The binder covered a surface of loops and adjoining strands, rich in arginine and lysine, on UPF0235 protein C0612_04695 from Thermodesulfobacteriota. Nothing was tested in an assay: all structures and effects on binding were predicted by a model.

Target sequence: MKCIACLQDNTLALNVYVQPRASKNRVAGMHGNAIKICVTAPPVENSANEAVIHFIAKLLGVSKSSVSIKSGTQARNKKLIICNLALKEAQEALTRAL

Starting design, a helical minibinder of 82 residues: SLSRELVRVLKSGDEDAFDDFNGNISDAEVARVADMFENAGYPEIAELYRKVLKGEADGDTILKLIKELKKKGEFDPEKLLN

Structure prediction before any mutation:
């Protein structure tokens, strides 16, 4: 799965592409090497980023504190760091959402 | 054109296509869409587009209002064409 990689035990990197101004929060397939997610939050930096963190944490079954934005805080393409989750568990959750 | 694409998407009833339209246009195009709705007689939709651009409203509010107007028989996307 091209959007997610293991950095070290139970720490993952996830590439997301964020489409704002949507009518609902959802997984919308792939955008290149990133998982595409739609969010209802407006494209202003804190609202969209908080919506992404909350949505991904819920999708992966981890706490919000386990999800952080490593890069792309002001861009649609974002790299997230996910702690406290094994790669296989993340891949299973992403596969169910796709 | 922006107006023709918007009308095509609104007439399709495809909510994912509407989300793609709104997510893929620029901030300048969002402002133009708001003006289009205002000129077509939908000032509340226009205001929601402007609020979404400024971060004062969520994107789901626009579709919700359009659905309400459709239920009342008060929404005609053809009015967005000049």
């Amino acid at each position: 799965m091209k959007c997610i990689a293991c950095l070290q035990d139970n720490t993952l990197a996830l590439n997301v592409y964020v489409q704002p101004r949507a009518s609902k929060n959802r997984v919308a397939g792939m955008h290149g090497n990133a998982i595409k997610i739609c969010v209802t939050a407006p494209p202003v930096e804190n609202s969209a980023n908080e919506a992404v963190i909350h949505f991904i944490a819920k999708l992966l079954g981890v706490s919000k504190s386990s999800v952080s934005i490593k890069s792309g805080t002001q861009a649609r393409n974002k790299k997230l760091i996910i702690c406290n989750l094994a790669l296989k568990e993340a891949q299973e959750a992403l596969t169910r959402a796709l | 054109s922006l107006s023709r694409e918007l009308v095509r998407v609104l007439k399709s009833g495809d909510e994912d296509a509407f989300d793609d339209f709104n997510g893929n246009i620029s901030d300048a195009e969002v402002a133009r869409v708001a003006d289009m709705f205002e000129n077509a007689g939908y000032p509340e939709i226009a205001e929601l587009y402007r609020k979404v651009l400024k971060g004062e409203a969520d994107g789901d509010t626009i579709l919700k209002l359009i659905k309400e107007l459709k239920k009342k028989g008060e929404f005609d996307p053809e009015k967005l064409l000049n």

Binder helix 2 lay along the target stretch from Q19 to R26, while the loop between binder helices 4 and 5 met target T40. All mutations were in the binder. Each mutant was made from and compared with the template, meaning the best design up to that point.

## Mutant 1: D19V

D19V decreased predicted affinity. In the template, this helix 2 aspartate rested against target A22 and S23 and hydrogen-bonded to S23, including its backbone. Valine has no polar side-chain atoms to accept such bonds, a likely cause of the decline, although the mutant could not be placed reliably on the target.

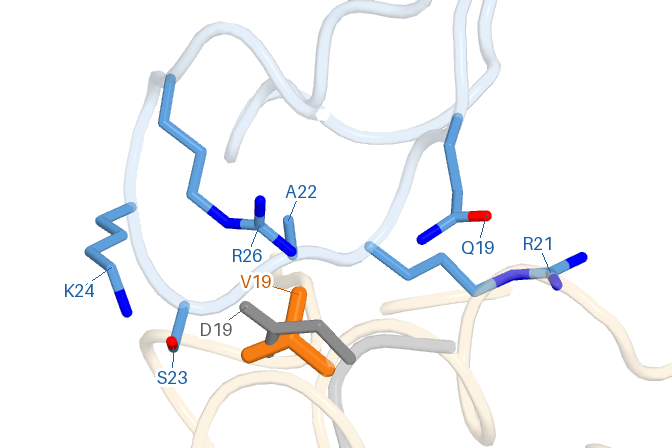
D19V overlaid on the template pose near target A22, S23 and R26, with the old side chain in gray, the new one in orange and target residues in blue. Only one of the repeated predictions is pictured each time, with dashes for its possible hydrogen bonds; only those that persist from model to model count as bonds in the text.

## Mutant 2: D19Y and V52W

The mutant carrying D19Y and V52W ranked lower, and its binding mode was uncertain. Tyrosine replaced the compact partner of target S23, while tryptophan replaced a helix 4 valine that touched target R21. Either aromatic ring may have been too bulky, but their effects could not be separated.

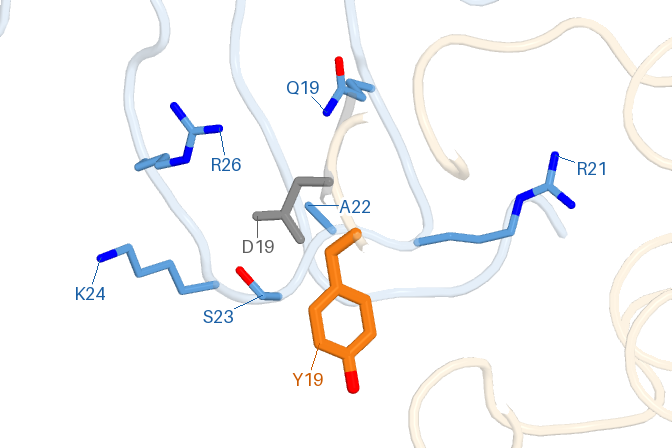
D19Y with target Q19, A22, S23 and R26.

## Mutant 3: D19I

With D19I, the design was expected to be a weaker binder. No dependable pose emerged. Isoleucine offers more nonpolar surface than valine but is equally unable to hydrogen-bond to target S23, suggesting that hydrophobic contact was a poor substitute for the carboxylate.

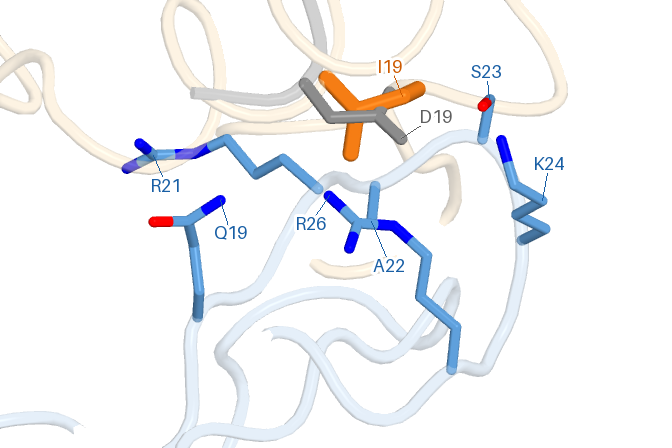
D19I superimposed on the template pose beside target A22, S23 and K24.

## Mutant 4: V52R

V52R ranked below the template. The valine had provided a nonpolar contact for target R21. An arginine here would bring a long, positively charged side chain close to another, so repulsion or crowding was plausible, though the modelled complex was too uncertain to show either.

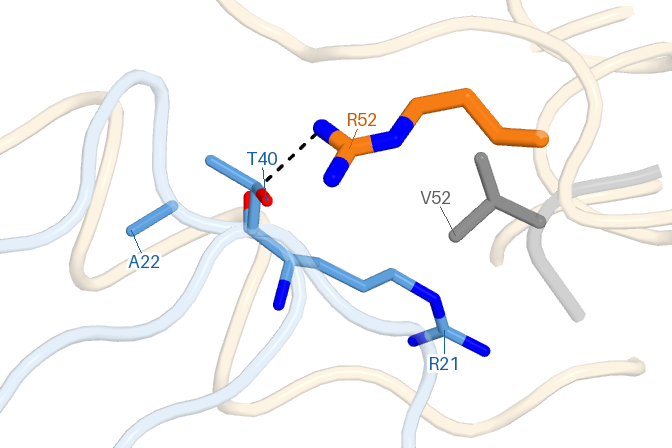
V52R with target R21, A22 and T40.

## Mutant 5: D19K and G59L

Predicted affinity decreased with D19K and G59L, and the binder's position became unclear. Lysine reversed the charge of the residue bonded to target S23, near basic K24 and R26. Leucine added bulk to a binder loop where glycine had formed a backbone-to-backbone hydrogen bond with target T40. Either could have been responsible.

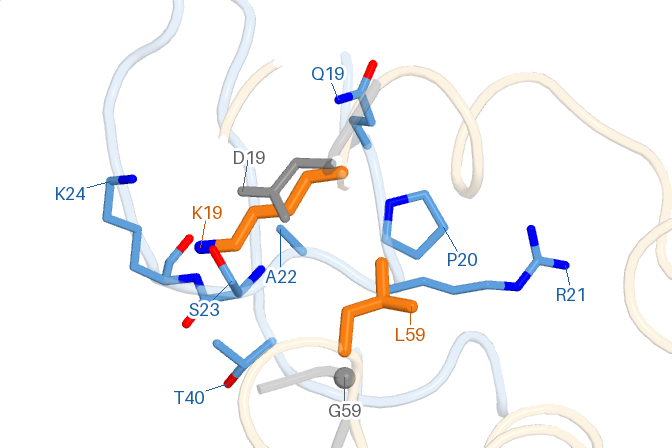
D19K and G59L overlaid on the template pose near target R21, S23 and T40.

## Mutant 6: D19L and D20Y

Together, D19L and D20Y gave what was expected to be a weaker binder. Binder D20 had hydrogen-bonded to target Q19 and formed a salt bridge with target K36, complementing the bonds from binder D19 to target S23. Removing both carboxylates probably cost helix 2 much of its polar anchoring, but there was no trustworthy pose to confirm this.

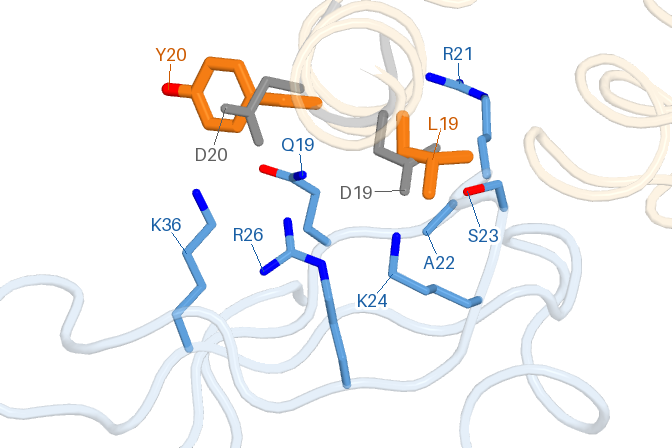
D19L and D20Y set on the template pose with target Q19, S23 and K36.

## Mutant 7: G23W

The G23W mutant ranked lower. Binder G23, in helix 2, had hydrogen-bonded through its backbone to target R76. Such a close approach may leave little room for a side chain, especially an indole ring, and the model did not settle on a binding arrangement.

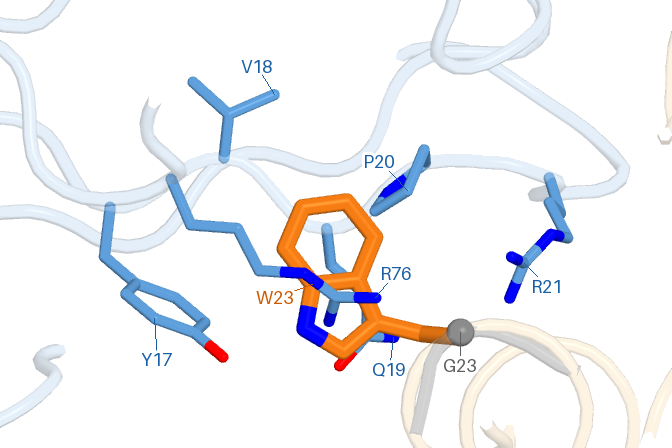
G23W superimposed on the template pose among target Y17, Q19, R21 and R76.

## Mutant 8: V30Q

V30Q led to a decrease in predicted affinity. Like binder V52, this helix 3 valine lay against target R21. The longer, polar glutamine may have made a poorer packing surface for the arginine, although its own contacts could not be established.

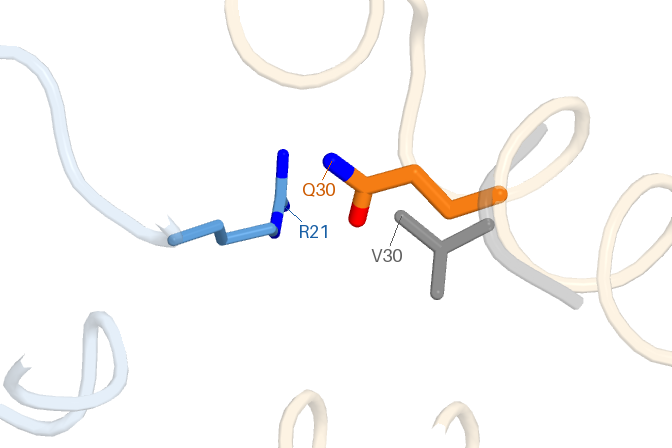
V30Q overlaid on the template pose next to target R21.

## Mutant 9: K54P

K54P was expected to make the design a weaker binder, and it left the pose in doubt. The lysine had only grazed target V44, so lost contact hardly explained the result. Proline lacks a backbone amide hydrogen and may instead have distorted binder helix 4, which also carried V52.

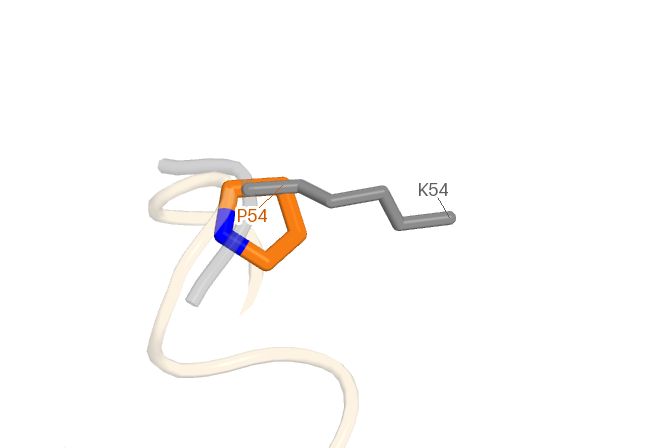
K54P, with no target residue close enough to be drawn.

## Mutant 10: G59A

G59A greatly increased predicted affinity. Alanine kept the backbone hydrogen bond to target T40 and added contact with target R21. Its methyl group probably filled a small space beside the arginine, and may also have stiffened the binder loop. The gain came despite losing the salt bridge from binder D16 to target K24 and the backbone bond from binder D60 to target A22. This mutant became the template.

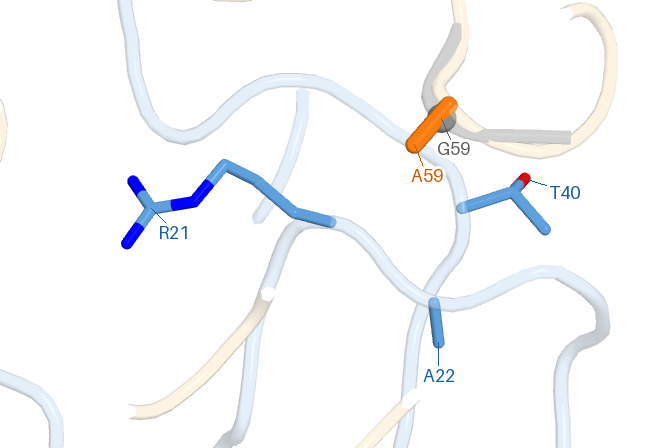
G59A with target R21, A22 and T40.

## Mutant 11: L63N

With L63N, the ranking was essentially unchanged. In helix 5, asparagine touched target S23 as leucine had, suggesting that this contact did not require a hydrophobic residue. Elsewhere, binder D19 gained a salt bridge to target R26, and binder N24 and D58 gained hydrogen bonds to target R76 and T40, respectively. These brought no net advantage, and L63N was not carried forward.

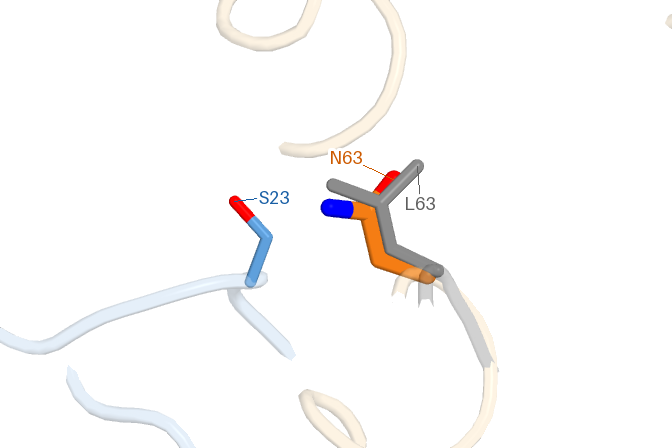
L63N beside target S23.

## Mutant 12: D27E and G55P

The combination of D27E and G55P ranked far lower, with no reliable placement on the target. Binder D27, in helix 3, had formed a salt bridge with target R21, while binder G55 only brushed target P42 and V44. Glutamate kept the charge but lengthened its reach, and proline restricted a flexible loop. Either could have upset the local geometry.

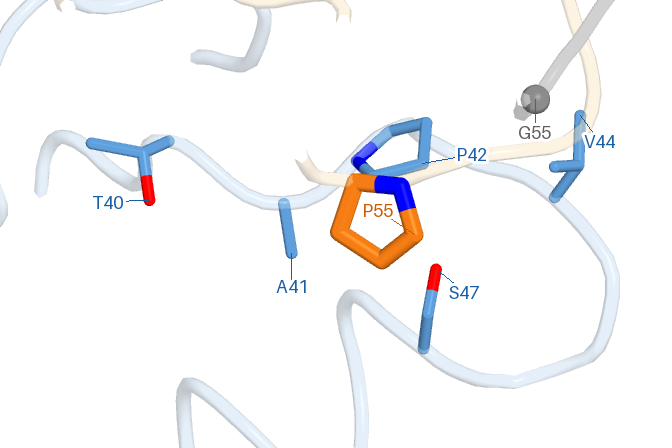
G55P overlaid on the template pose near target T40, P42 and V44.

## Mutant 13: D27N

The D27N mutant was expected to be a stronger binder and became the template. Asparagine exchanged the salt bridge to target R21 for a hydrogen bond while keeping the size of aspartate, so a negative charge appeared unnecessary here. Binder D19, N24 and D58 also gained interactions with target R26, R76 and T40, respectively. The same additions had accompanied L63N without benefit, however, so the contacts did not fully explain the improvement.

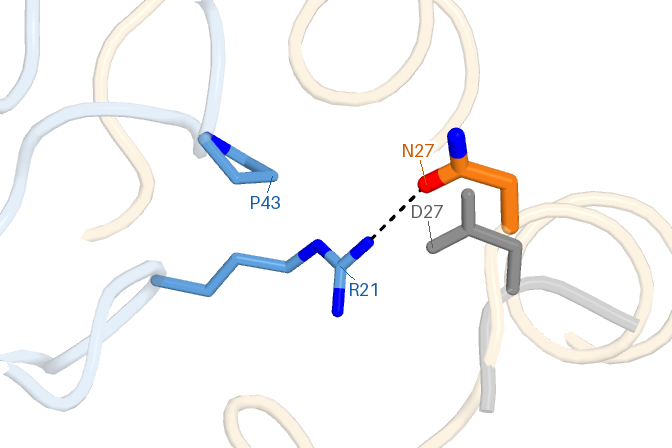
D27N with target R21 and P43.

## Mutant 14: N24V

Predicted affinity decreased sharply with N24V. The helix 2 asparagine had hydrogen-bonded to target R76, whereas valine made only marginal contact with target Q19 and R76. Binder D19 also lost its backbone bond to target Q19 and its salt bridge to R26, and binder D58 lost its hydrogen bond to target T40. The salt bridge from binder D16 to target K24 returned but did not compensate. The asparagine probably helped to seat a wider polar network.

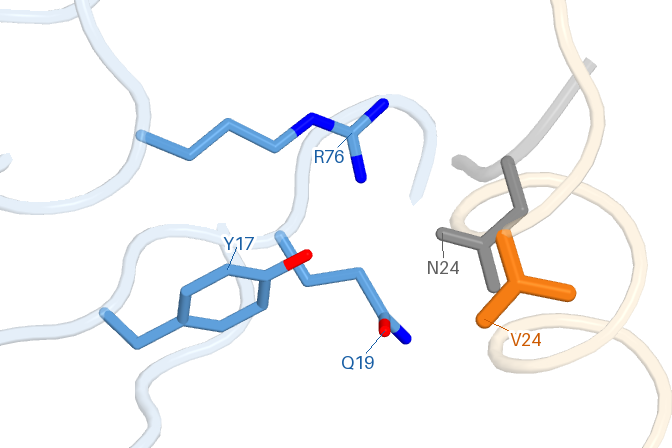
N24V with target Y17, Q19 and R76.

## Mutant 15: M36F and L65V

The mutant with M36F and L65V ranked higher, and both mutations entered the template. Neither binder position, in helices 3 and 5 respectively, made persistent contact with the target before or after, so the interface offered no explanation. Altered packing within the binder was one possibility, and neither mutation could be credited individually.

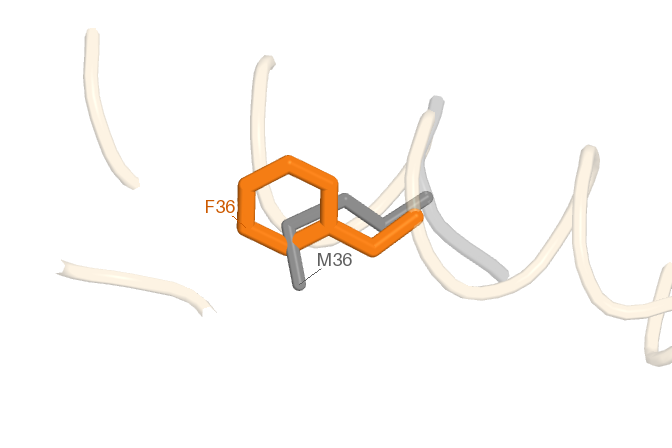
M36F, with no target residue near enough to be shown.

## Mutant 16: D20N and G23K

With D20N and G23K, the design was expected to be a much weaker binder, and its pose was unresolved. Asparagine could not preserve the salt bridge from binder D20 to target K36. Lysine added bulk and positive charge where the binder backbone had met target R76. The two were not tested separately, so it remained unknown whether position 20 could tolerate the neutral amide that suited position 27.

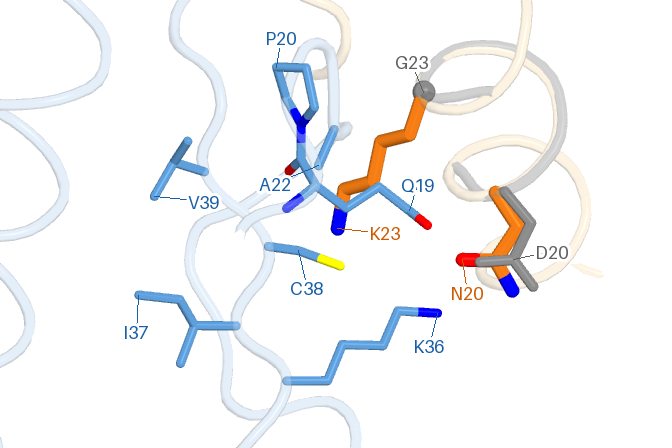
D20N and G23K superimposed on the template pose near target Q19, P20 and K36.

## Mutant 17: G23R

G23R on its own ranked far lower, again without a credible binding arrangement. Arginine may have been repelled by the basic surface, but neutral tryptophan had also ranked lower here. The simplest inference covering tryptophan, lysine and arginine was that large side chains obstructed the close approach of helix 2, including its backbone bond to target R76.

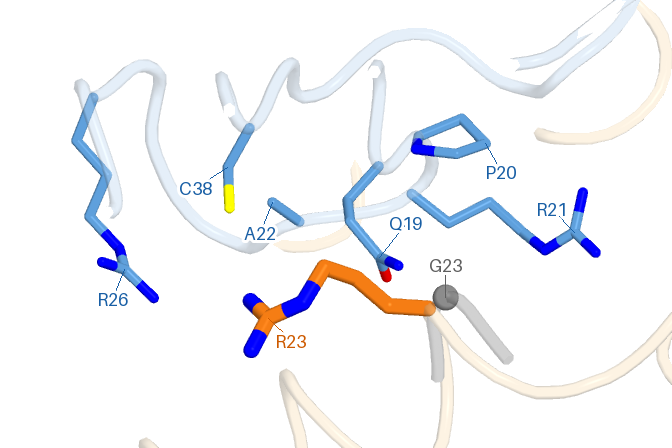
G23R overlaid on the template pose among target Q19, P20, R21 and R26.

## Mutant 18: V52L and G55H

V52L with G55H produced a large decrease in predicted affinity. Leucine still touched target R21, and histidine lay against target P42, P43 and V44, where glycine had made little contact. Binder A59 also reached target S23. However, binder V30 lost contact with target R21, binder D19 lost its backbone bond to target Q19, and binder D58 lost its hydrogen bond to target T40. The added bulk at one or both positions may have shifted the binder away from these interactions.

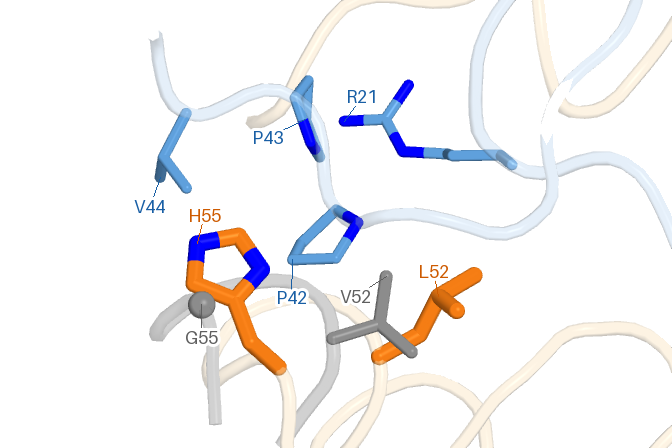
V52L and G55H with target R21, P42, P43 and V44.

## Final design and target preferences

The best design was mutant 15, carrying G59A, D27N, M36F and L65V. It ranked far higher than the starting design, and its interface was predicted with confidence.

Final sequence: SLSRELVRVLKSGDEDAFDDFNGNISNAEVARVADFFENAGYPEIAELYRKVLKGEADADTILKVIKELKKKGEFDPEKLLN

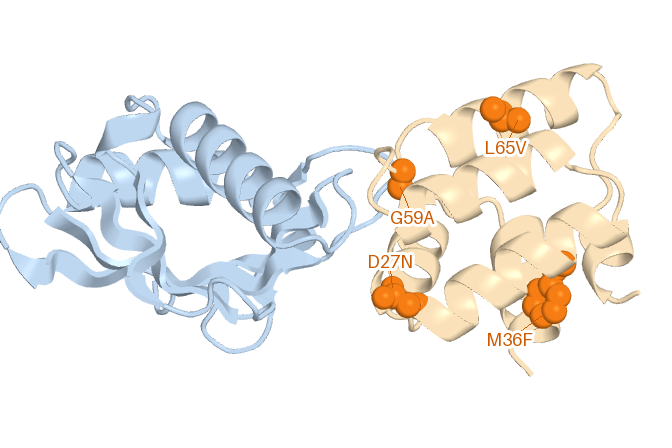
The final complex, with the target in pale blue, the binder in pale orange and side chains that differ from the start as orange spheres.

The predictions favored a close fit around target R21. Small nonpolar side chains at binder V30, V52 and A59 lay against it, the backbones of binder N22 and I25 hydrogen-bonded to it, and the neutral amide of binder N27 was preferred to aspartate. Alanine at position 59, which also kept the backbone bond to target T40, gave the largest predicted gain.

Along helix 2, they favored short polar side chains: binder D19 for target S23 and R26, D20 for target Q19 and K36, and N24 for target R76, with glycine at position 23 allowing the backbone to approach R76. Binder D16 also paired with target R26, although it was never varied. Position 63 accepted either leucine or asparagine.

The predictions disfavored nonpolar replacements at binder positions 19 and 24, large side chains at 23, glutamine at 30, arginine at 52 and proline at 54. Mutants with larger residues at 52 or changes at 20 or 55 also ranked lower, though always alongside another mutation. Overall, the model favored small, well-fitted side chains that preserved the polar network over bulkier ones that reached for more of the target.